# Substitutions in a nanobody against a DUF5678 domain-containing protein

Target, DUF5678 domain-containing protein: MSKSHDWIEKERKTLRKKYPEKVILVCESKVVKVFDTPANIQEVFKEADKICGEKDWSWAYISATEERMILWH

Starting nanobody, numbered sequentially rather than by an antibody scheme: EVQLVESGGGVVQPGGSLRLSCAASGFTVSDNIMYWYRQAAGIERELIAAIYPLGETYYVDSVKGRFTISRDNSENTMYLQMNSLRAEDTGLYYCARSPGSYDGGFYIGAKPFSWGQGTLVTVSS

All structures are computed rather than measured, and every binding outcome rests on a predicted score for the interface.

(1) Changing binder tyrosine 102 and isoleucine 108, both in CDR3, to glycine leaves predicted binding about level with the starting nanobody, which remains the baseline. Tyr102's hydrogen bond to the target Glu66 backbone disappears, as does Ile108's packing against target His5, Ile8 and Glu9. The pose shifts, and new contacts, including a hydrogen bond from binder Gly109 to target Ser58, may compensate.

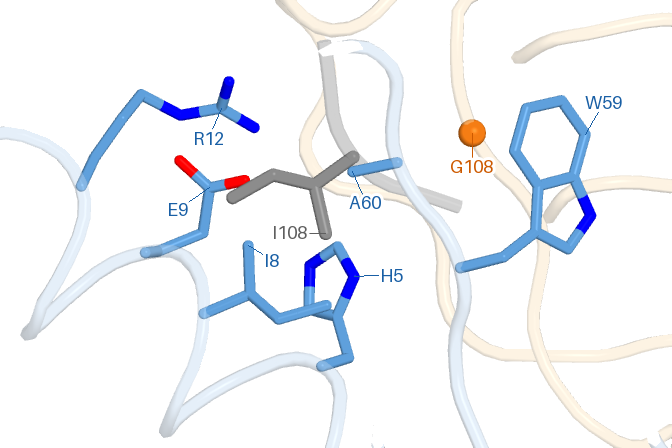
Isoleucine 108 to glycine near target His5, Ile8 and Glu9, with the old side chain gray, the new residue orange and target residues blue. These views use one predicted model apiece and draw its polar contacts as dashes; some don't hold up in repeat predictions, and the text doesn't count them.

(2) Substituting phenylalanine 106 to glycine in CDR3 is predicted to weaken binding. The ring lies against target Ile8, Arg12, Leu15, Arg16 and Ile62, whereas glycine only grazes target Tyr61 and Ser63. The likely cost is an unfilled nonpolar site between helix and strand.

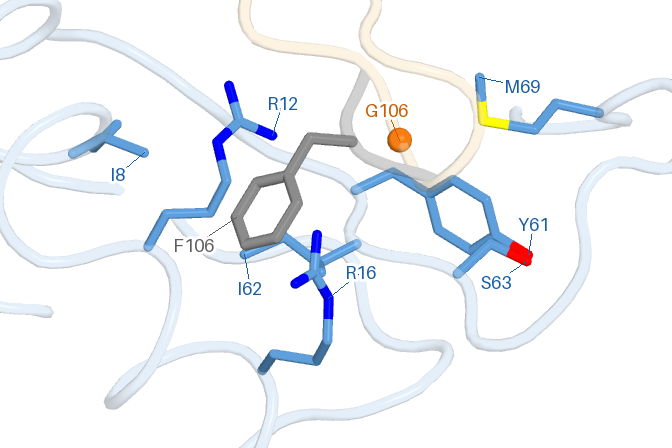
Phenylalanine 106 to glycine, with target Ile8, Arg12, Arg16 and Ile62.

(3) With tyrosine 58 to phenylalanine in CDR2 and aspartate 103 to leucine in CDR3, predicted binding is essentially unchanged. The ring at 58 moves from target Trp72 to Ile41 and His73. Position 103 trades a backbone hydrogen bond to target Arg12 for packing against Glu9 and Arg12, and the exchanges appear to balance.

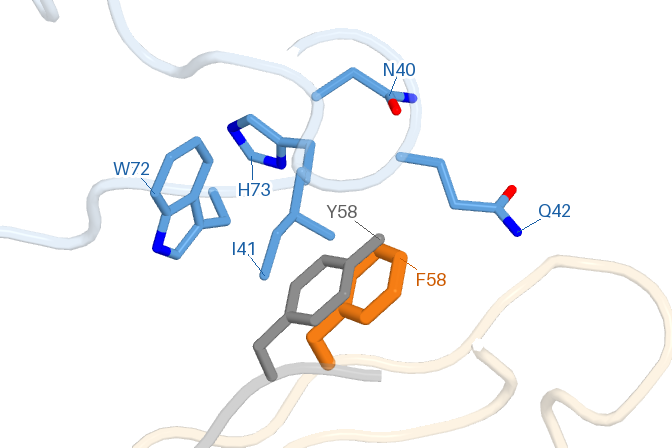
Tyrosine 58 to phenylalanine, with target Ile41, Trp72 and His73.

(4) Glutamate 56 to glutamine in CDR2, with alanine 110 to serine in CDR3, gives a design comparable to the baseline by the score. Binder Glu56's salt bridge to target Arg68 is lost, while the Ser110 hydroxyl hydrogen bonds to target Ser2 and Ser58. These effects may cancel, or both may be small.

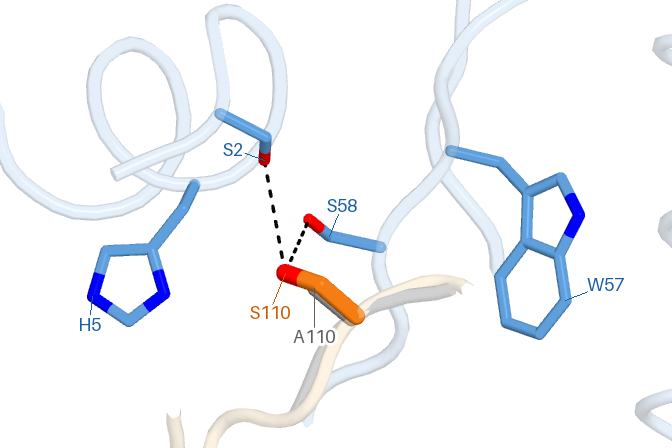
Alanine 110 to serine, with target Ser2, Trp57 and Ser58.

(5) Proline 99 to glutamate in CDR3 has little effect on predicted binding. Proline has no lasting target contact, whereas glutamate rests against target Met1 and hydrogen bonds to Ser2. Bonds to a potentially mobile chain end may be worth little.

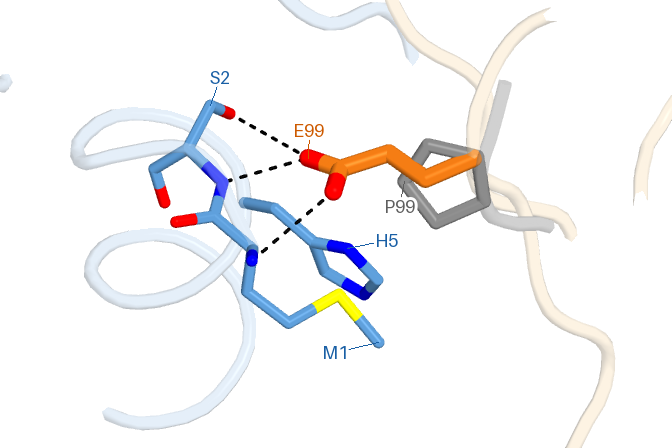
Proline 99 to glutamate, with target Met1, Ser2 and His5.

(6) Tyrosine 107 to aspartate and lysine 111 to tyrosine, both in CDR3, are predicted to weaken binding greatly. In the baseline, Tyr107 packs against target Trp59, Tyr61 and Leu71, Lys111 lies against target Trp57, and both pair with the target backbone. The design cannot be placed reliably on the target. A charge on that nonpolar surface is plausibly costly, but the substitutions' effects cannot be separated.

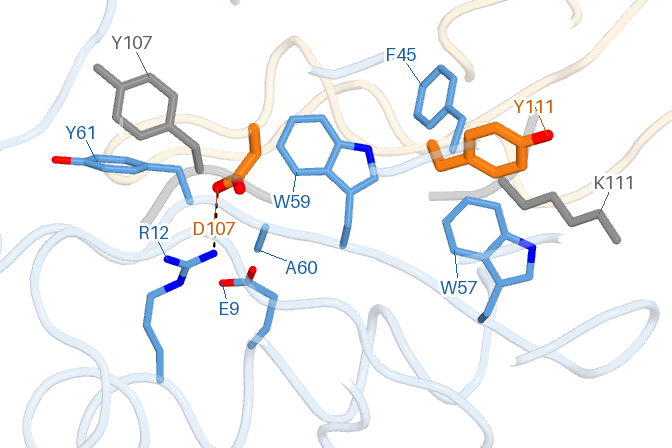
Tyrosine 107 to aspartate and lysine 111 to tyrosine, with target Trp57, Trp59 and Tyr61.

(7) Combining glutamate 56 to aspartate with phenylalanine 106 to glutamine reduces predicted binding. Binder Asp56 preserves the salt bridge to target Arg68. Gln106 hydrogen bonds to target Glu9 and Arg12 but gives up packing against Ile8, Leu15 and Arg16. Together with design 2, this suggests that the site needs nonpolar bulk, although Asp56 may contribute.

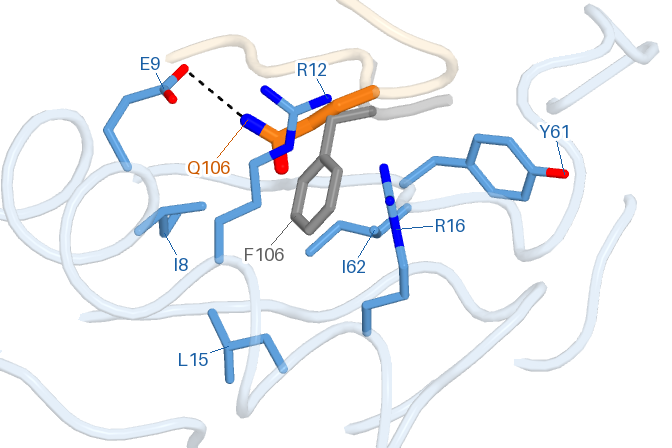
Phenylalanine 106 to glutamine, with target Ile8, Glu9, Arg12 and Leu15.

(8) Phenylalanine 113 to arginine in CDR3 is predicted to strengthen binding, and this design becomes the baseline. Phenylalanine makes no persistent contact, while arginine forms a salt bridge with Asp56 in a target loop. The gain probably comes from adding a charge pair without sacrificing an existing contact.

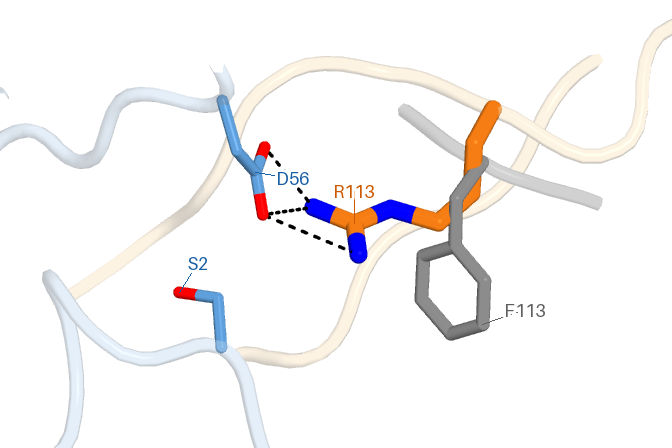
Phenylalanine 113 to arginine, with target Ser2 and Asp56.

(9) Isoleucine 108 to glycine, made alone, is inferior to the new baseline by the score. Packing against target His5, Ile8 and Glu9 is lost and the pose shifts, separating binder Leu47 from target Ile41 and binder Tyr52 from target Trp59. A new salt bridge from binder Glu46 to target Lys46 apparently falls short of compensating. Design 1 tolerates the same substitution, so its cost seems to depend on the surrounding sequence.

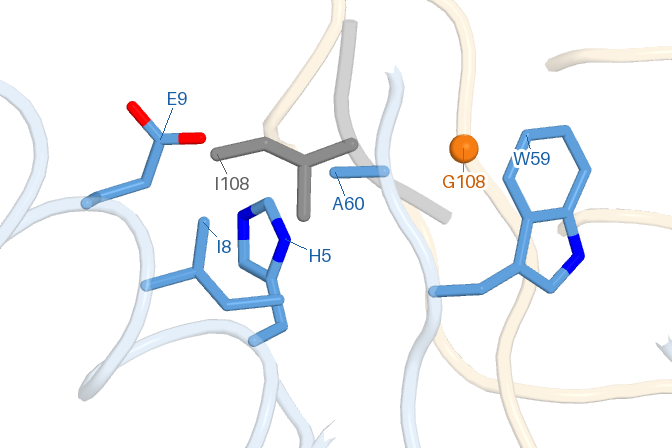
Isoleucine 108 to glycine, with target His5, Ile8, Glu9 and Ala60.

(10) With leucine 54 to aspartate in CDR2, tyrosine 107 to tryptophan and lysine 111 to valine, predicted binding is sharply reduced. No dependable binding arrangement emerges. Binder Leu54 has no stable contact to lose, so suspicion falls on positions 107 and 111, also changed in design 6, though none of the substitutions is isolated.

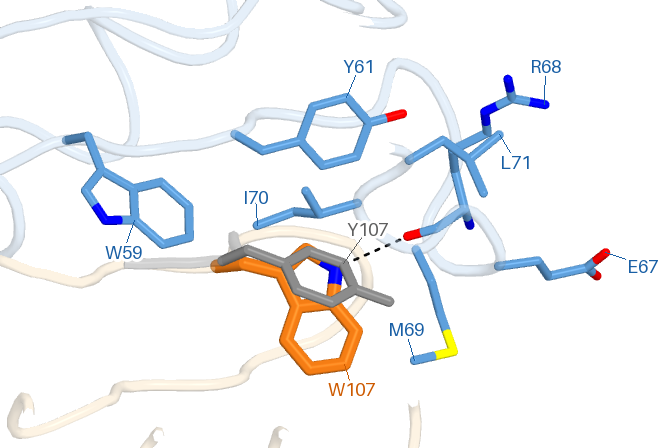
Tyrosine 107 to tryptophan, with target Trp59, Tyr61 and Leu71.

(11) A design carrying tyrosine 35 to aspartate in CDR1, tyrosine 52 to phenylalanine in CDR2 and lysine 111 to glutamate is far inferior by the score. The original residues pack against target Phe45, Trp59 and Trp57, respectively, and the new complex is too uncertain to assign contacts. Carboxylates may be poorly suited beside target Phe45 or near the acidic target Asp56.

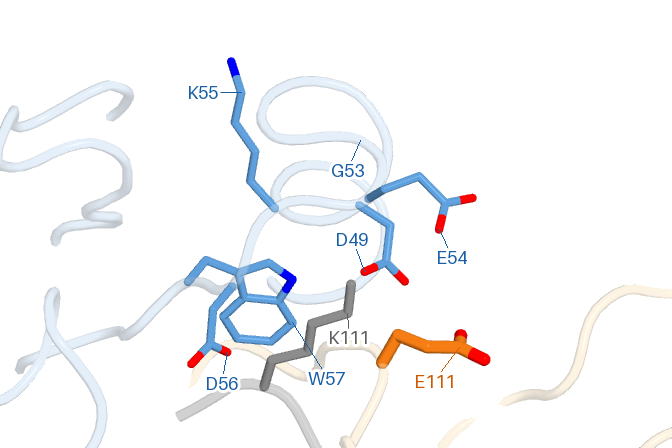
Lysine 111 to glutamate, laid onto the baseline pose, with target Lys55, Asp56 and Trp57.

(12) Tyrosine 52 to phenylalanine, proline 99 to glutamate and arginine 113 to tyrosine together leave predicted binding about unchanged. Tyr113 forfeits the salt bridge to target Asp56. Meanwhile, Phe52 reaches target Trp72 as well as Trp59, and Glu99 hydrogen bonds to the target Ser2 backbone. These additions may offset the loss, and the baseline keeps Arg113.

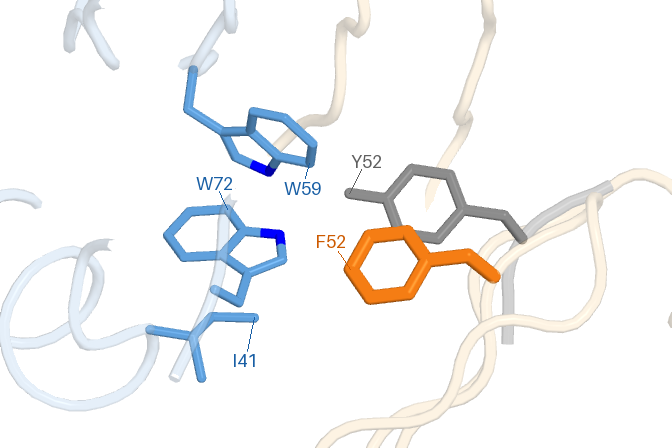
Tyrosine 52 to phenylalanine, with target Ile41, Trp59 and Trp72.

(13) With isoleucine 33 to histidine in CDR1 and proline 53 to histidine in CDR2, predicted binding is improved, and both substitutions enter the baseline. The His33 ring packs against target Trp59, which isoleucine only brushes. His53 has no consistent contact, but neighboring Tyr52 gains packing against target Ile41 and Trp72. Either the new ring contact or a loop adjustment after proline's removal could explain the gain.

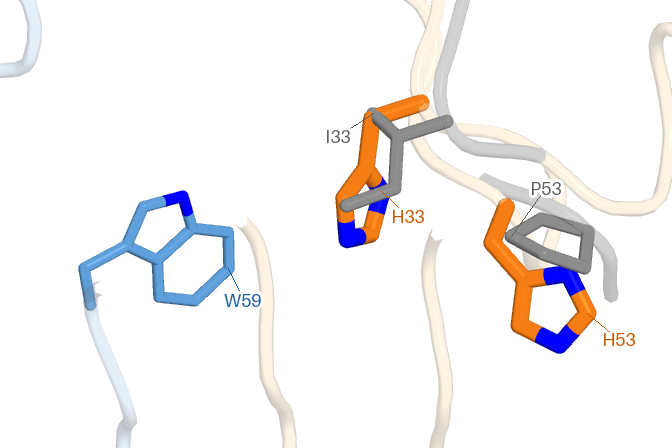
Isoleucine 33 to histidine and proline 53 to histidine, with target Trp59.

(14) Tyrosine 35 to phenylalanine, phenylalanine 106 to tyrosine and isoleucine 108 to histidine are predicted to weaken binding severely. Phe35 retains contact with target Phe45. Tyr106 hydrogen bonds to the target Ile8 backbone but leaves Leu15 and Arg16, while His108 hydrogen bonds to target His5 and Glu9 but leaves Ile8. Polar groups again seem a poor exchange for nonpolar packing on this helical face, although their individual effects are unresolved.

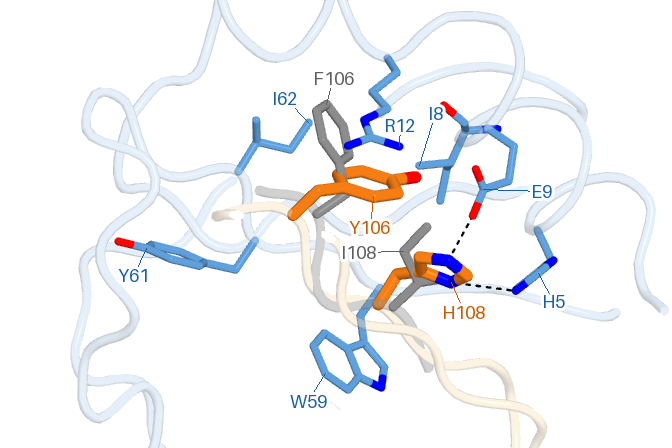
Phenylalanine 106 to tyrosine and isoleucine 108 to histidine, with target His5, Ile8, Glu9 and Arg12.

(15) The design with tyrosine 52 to leucine, tyrosine 58 to phenylalanine and isoleucine 108 to methionine is superior by the score and becomes the baseline. Met108 keeps target His5 and Ile8 and also reaches Ala60. Leu52 packs against target Ile41 and Trp72, and Phe58 against target Ile41 and His73, without the tyrosines' hydrogen bonds. A closer nonpolar fit is a plausible cause, but the credit belongs to the combination.

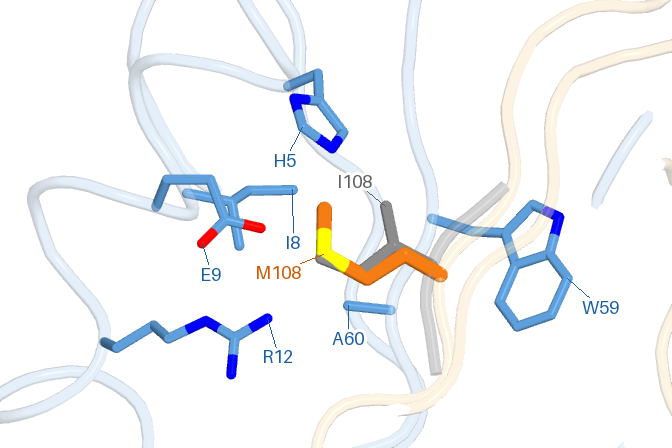
Isoleucine 108 to methionine, with target His5, Ile8 and Ala60.

(16) Aspartate 103 to phenylalanine, glycine 109 to methionine and alanine 110 to isoleucine, all in CDR3, greatly reduce predicted binding. Position 103 loses the salt bridge and backbone hydrogen bond that it makes with target Arg12 in the baseline. Each new side chain finds packing, yet binder His33 parts from target Trp59 and binder Leu47 from target Gln42. The added bulk may unseat other parts of the interface.

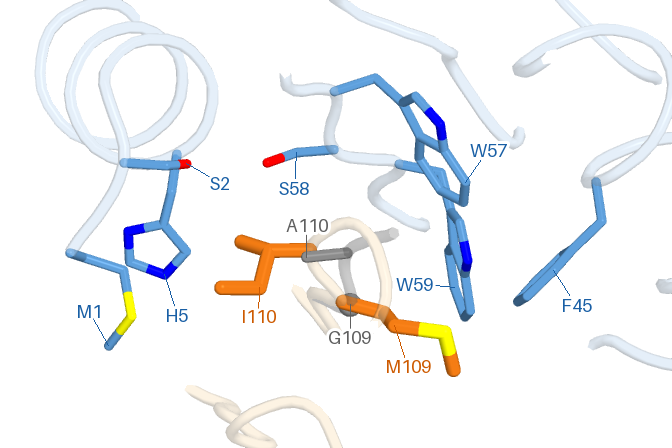
Glycine 109 to methionine and alanine 110 to isoleucine, with target Met1, His5, Phe45 and Trp59.

(17) After alanine 110 to asparagine, predicted binding is much the same, and the baseline stands. The amide hydrogen bonds to target Ser58, which alanine only skims, while binder framework residue Leu47 loses packing against target Ile41 and a hydrogen bond to Gln42. As in design 4, a polar contact here brings no evident net benefit.

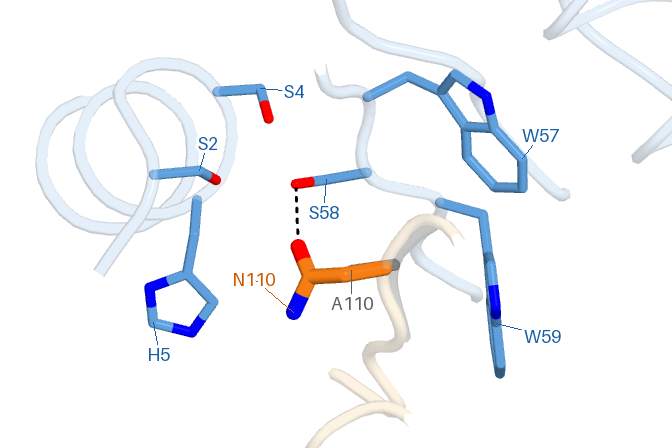
Alanine 110 to asparagine, with target Trp57, Ser58 and Trp59.

(18) Glycine 104 to isoleucine, tyrosine 107 to methionine and glycine 109 to glutamate, all in CDR3, give a design far inferior by the score. Position 104 loses its backbone hydrogen bond to target Arg16, and Met107 no longer packs against target Tyr61. Glu109 adds contacts with target Trp59, but binder Leu47 and Leu52 disengage from target Gln42 and Ile41, respectively. Backbone pairing at 107 and 109 survives, suggesting that the missing ring or the replaced glycines carry the cost.

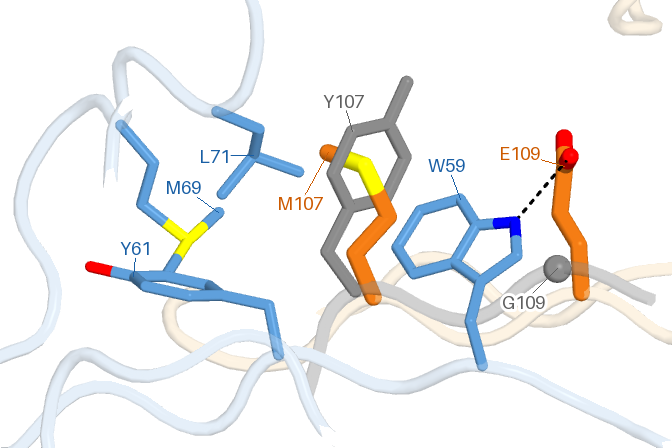
Tyrosine 107 to methionine and glycine 109 to glutamate, with target Trp59, Tyr61 and Leu71.

Design 15 is the best overall, with predicted binding far stronger than that of the starting nanobody. It carries Arg113 from design 8, His33 and His53 from design 13, and its own Leu52, Phe58 and Met108.

Final nanobody: EVQLVESGGGVVQPGGSLRLSCAASGFTVSDNHMYWYRQAAGIERELIAAILHLGETFYVDSVKGRFTISRDNSENTMYLQMNSLRAEDTGLYYCARSPGSYDGGFYMGAKPRSWGQGTLVTVSS

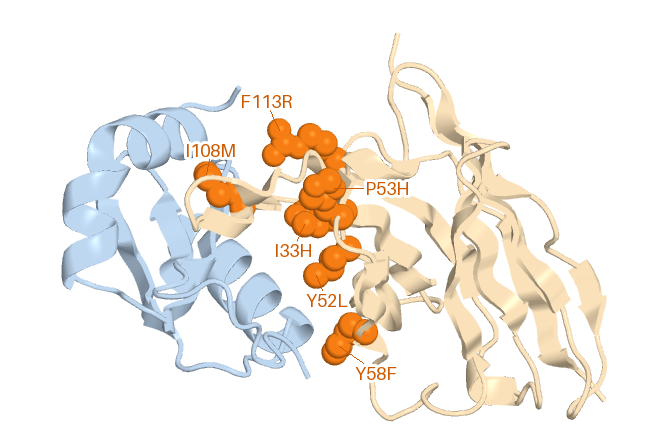
The whole final complex, with the target pale blue, the binder pale orange and side chains that differ from the start as orange spheres.

The predictions favor a CDR3 that runs along the target strand. In the confidently modelled final interface, binder Gly105, Tyr107, Gly109 and Lys111 pair backbone to backbone with target Ser63, Tyr61, Trp59 and Trp57, respectively. The clearest side-chain preference is phenylalanine at binder position 106, between the target helix and Ile62. Also favored are methionine or isoleucine at 108 against target His5 and Ile8, tyrosine at 107 against target Trp59, Tyr61 and Leu71, and lysine at 111 against target Trp57. At the margins, Arg113 pairs with target Asp56, and the more replaceable Asp103 with target Arg12. Outside CDR3, the favored design sets the rings of His33 and Tyr35 against target Trp59 and Phe45, and gathers nonpolar Leu47, Leu52 and Phe58 around target Ile41.

The predictions disfavor removing the side chains at binder positions 106 and 108. On the evidence of combined substitutions only, they also disfavor polar groups at those sites, aspartate at 35, replacement of Tyr107 or Lys111, and bulk in place of Gly104 or Gly109. Extra hydrogen bonds from binder positions 99 and 110 are tolerated but bring no clear gain in predicted binding.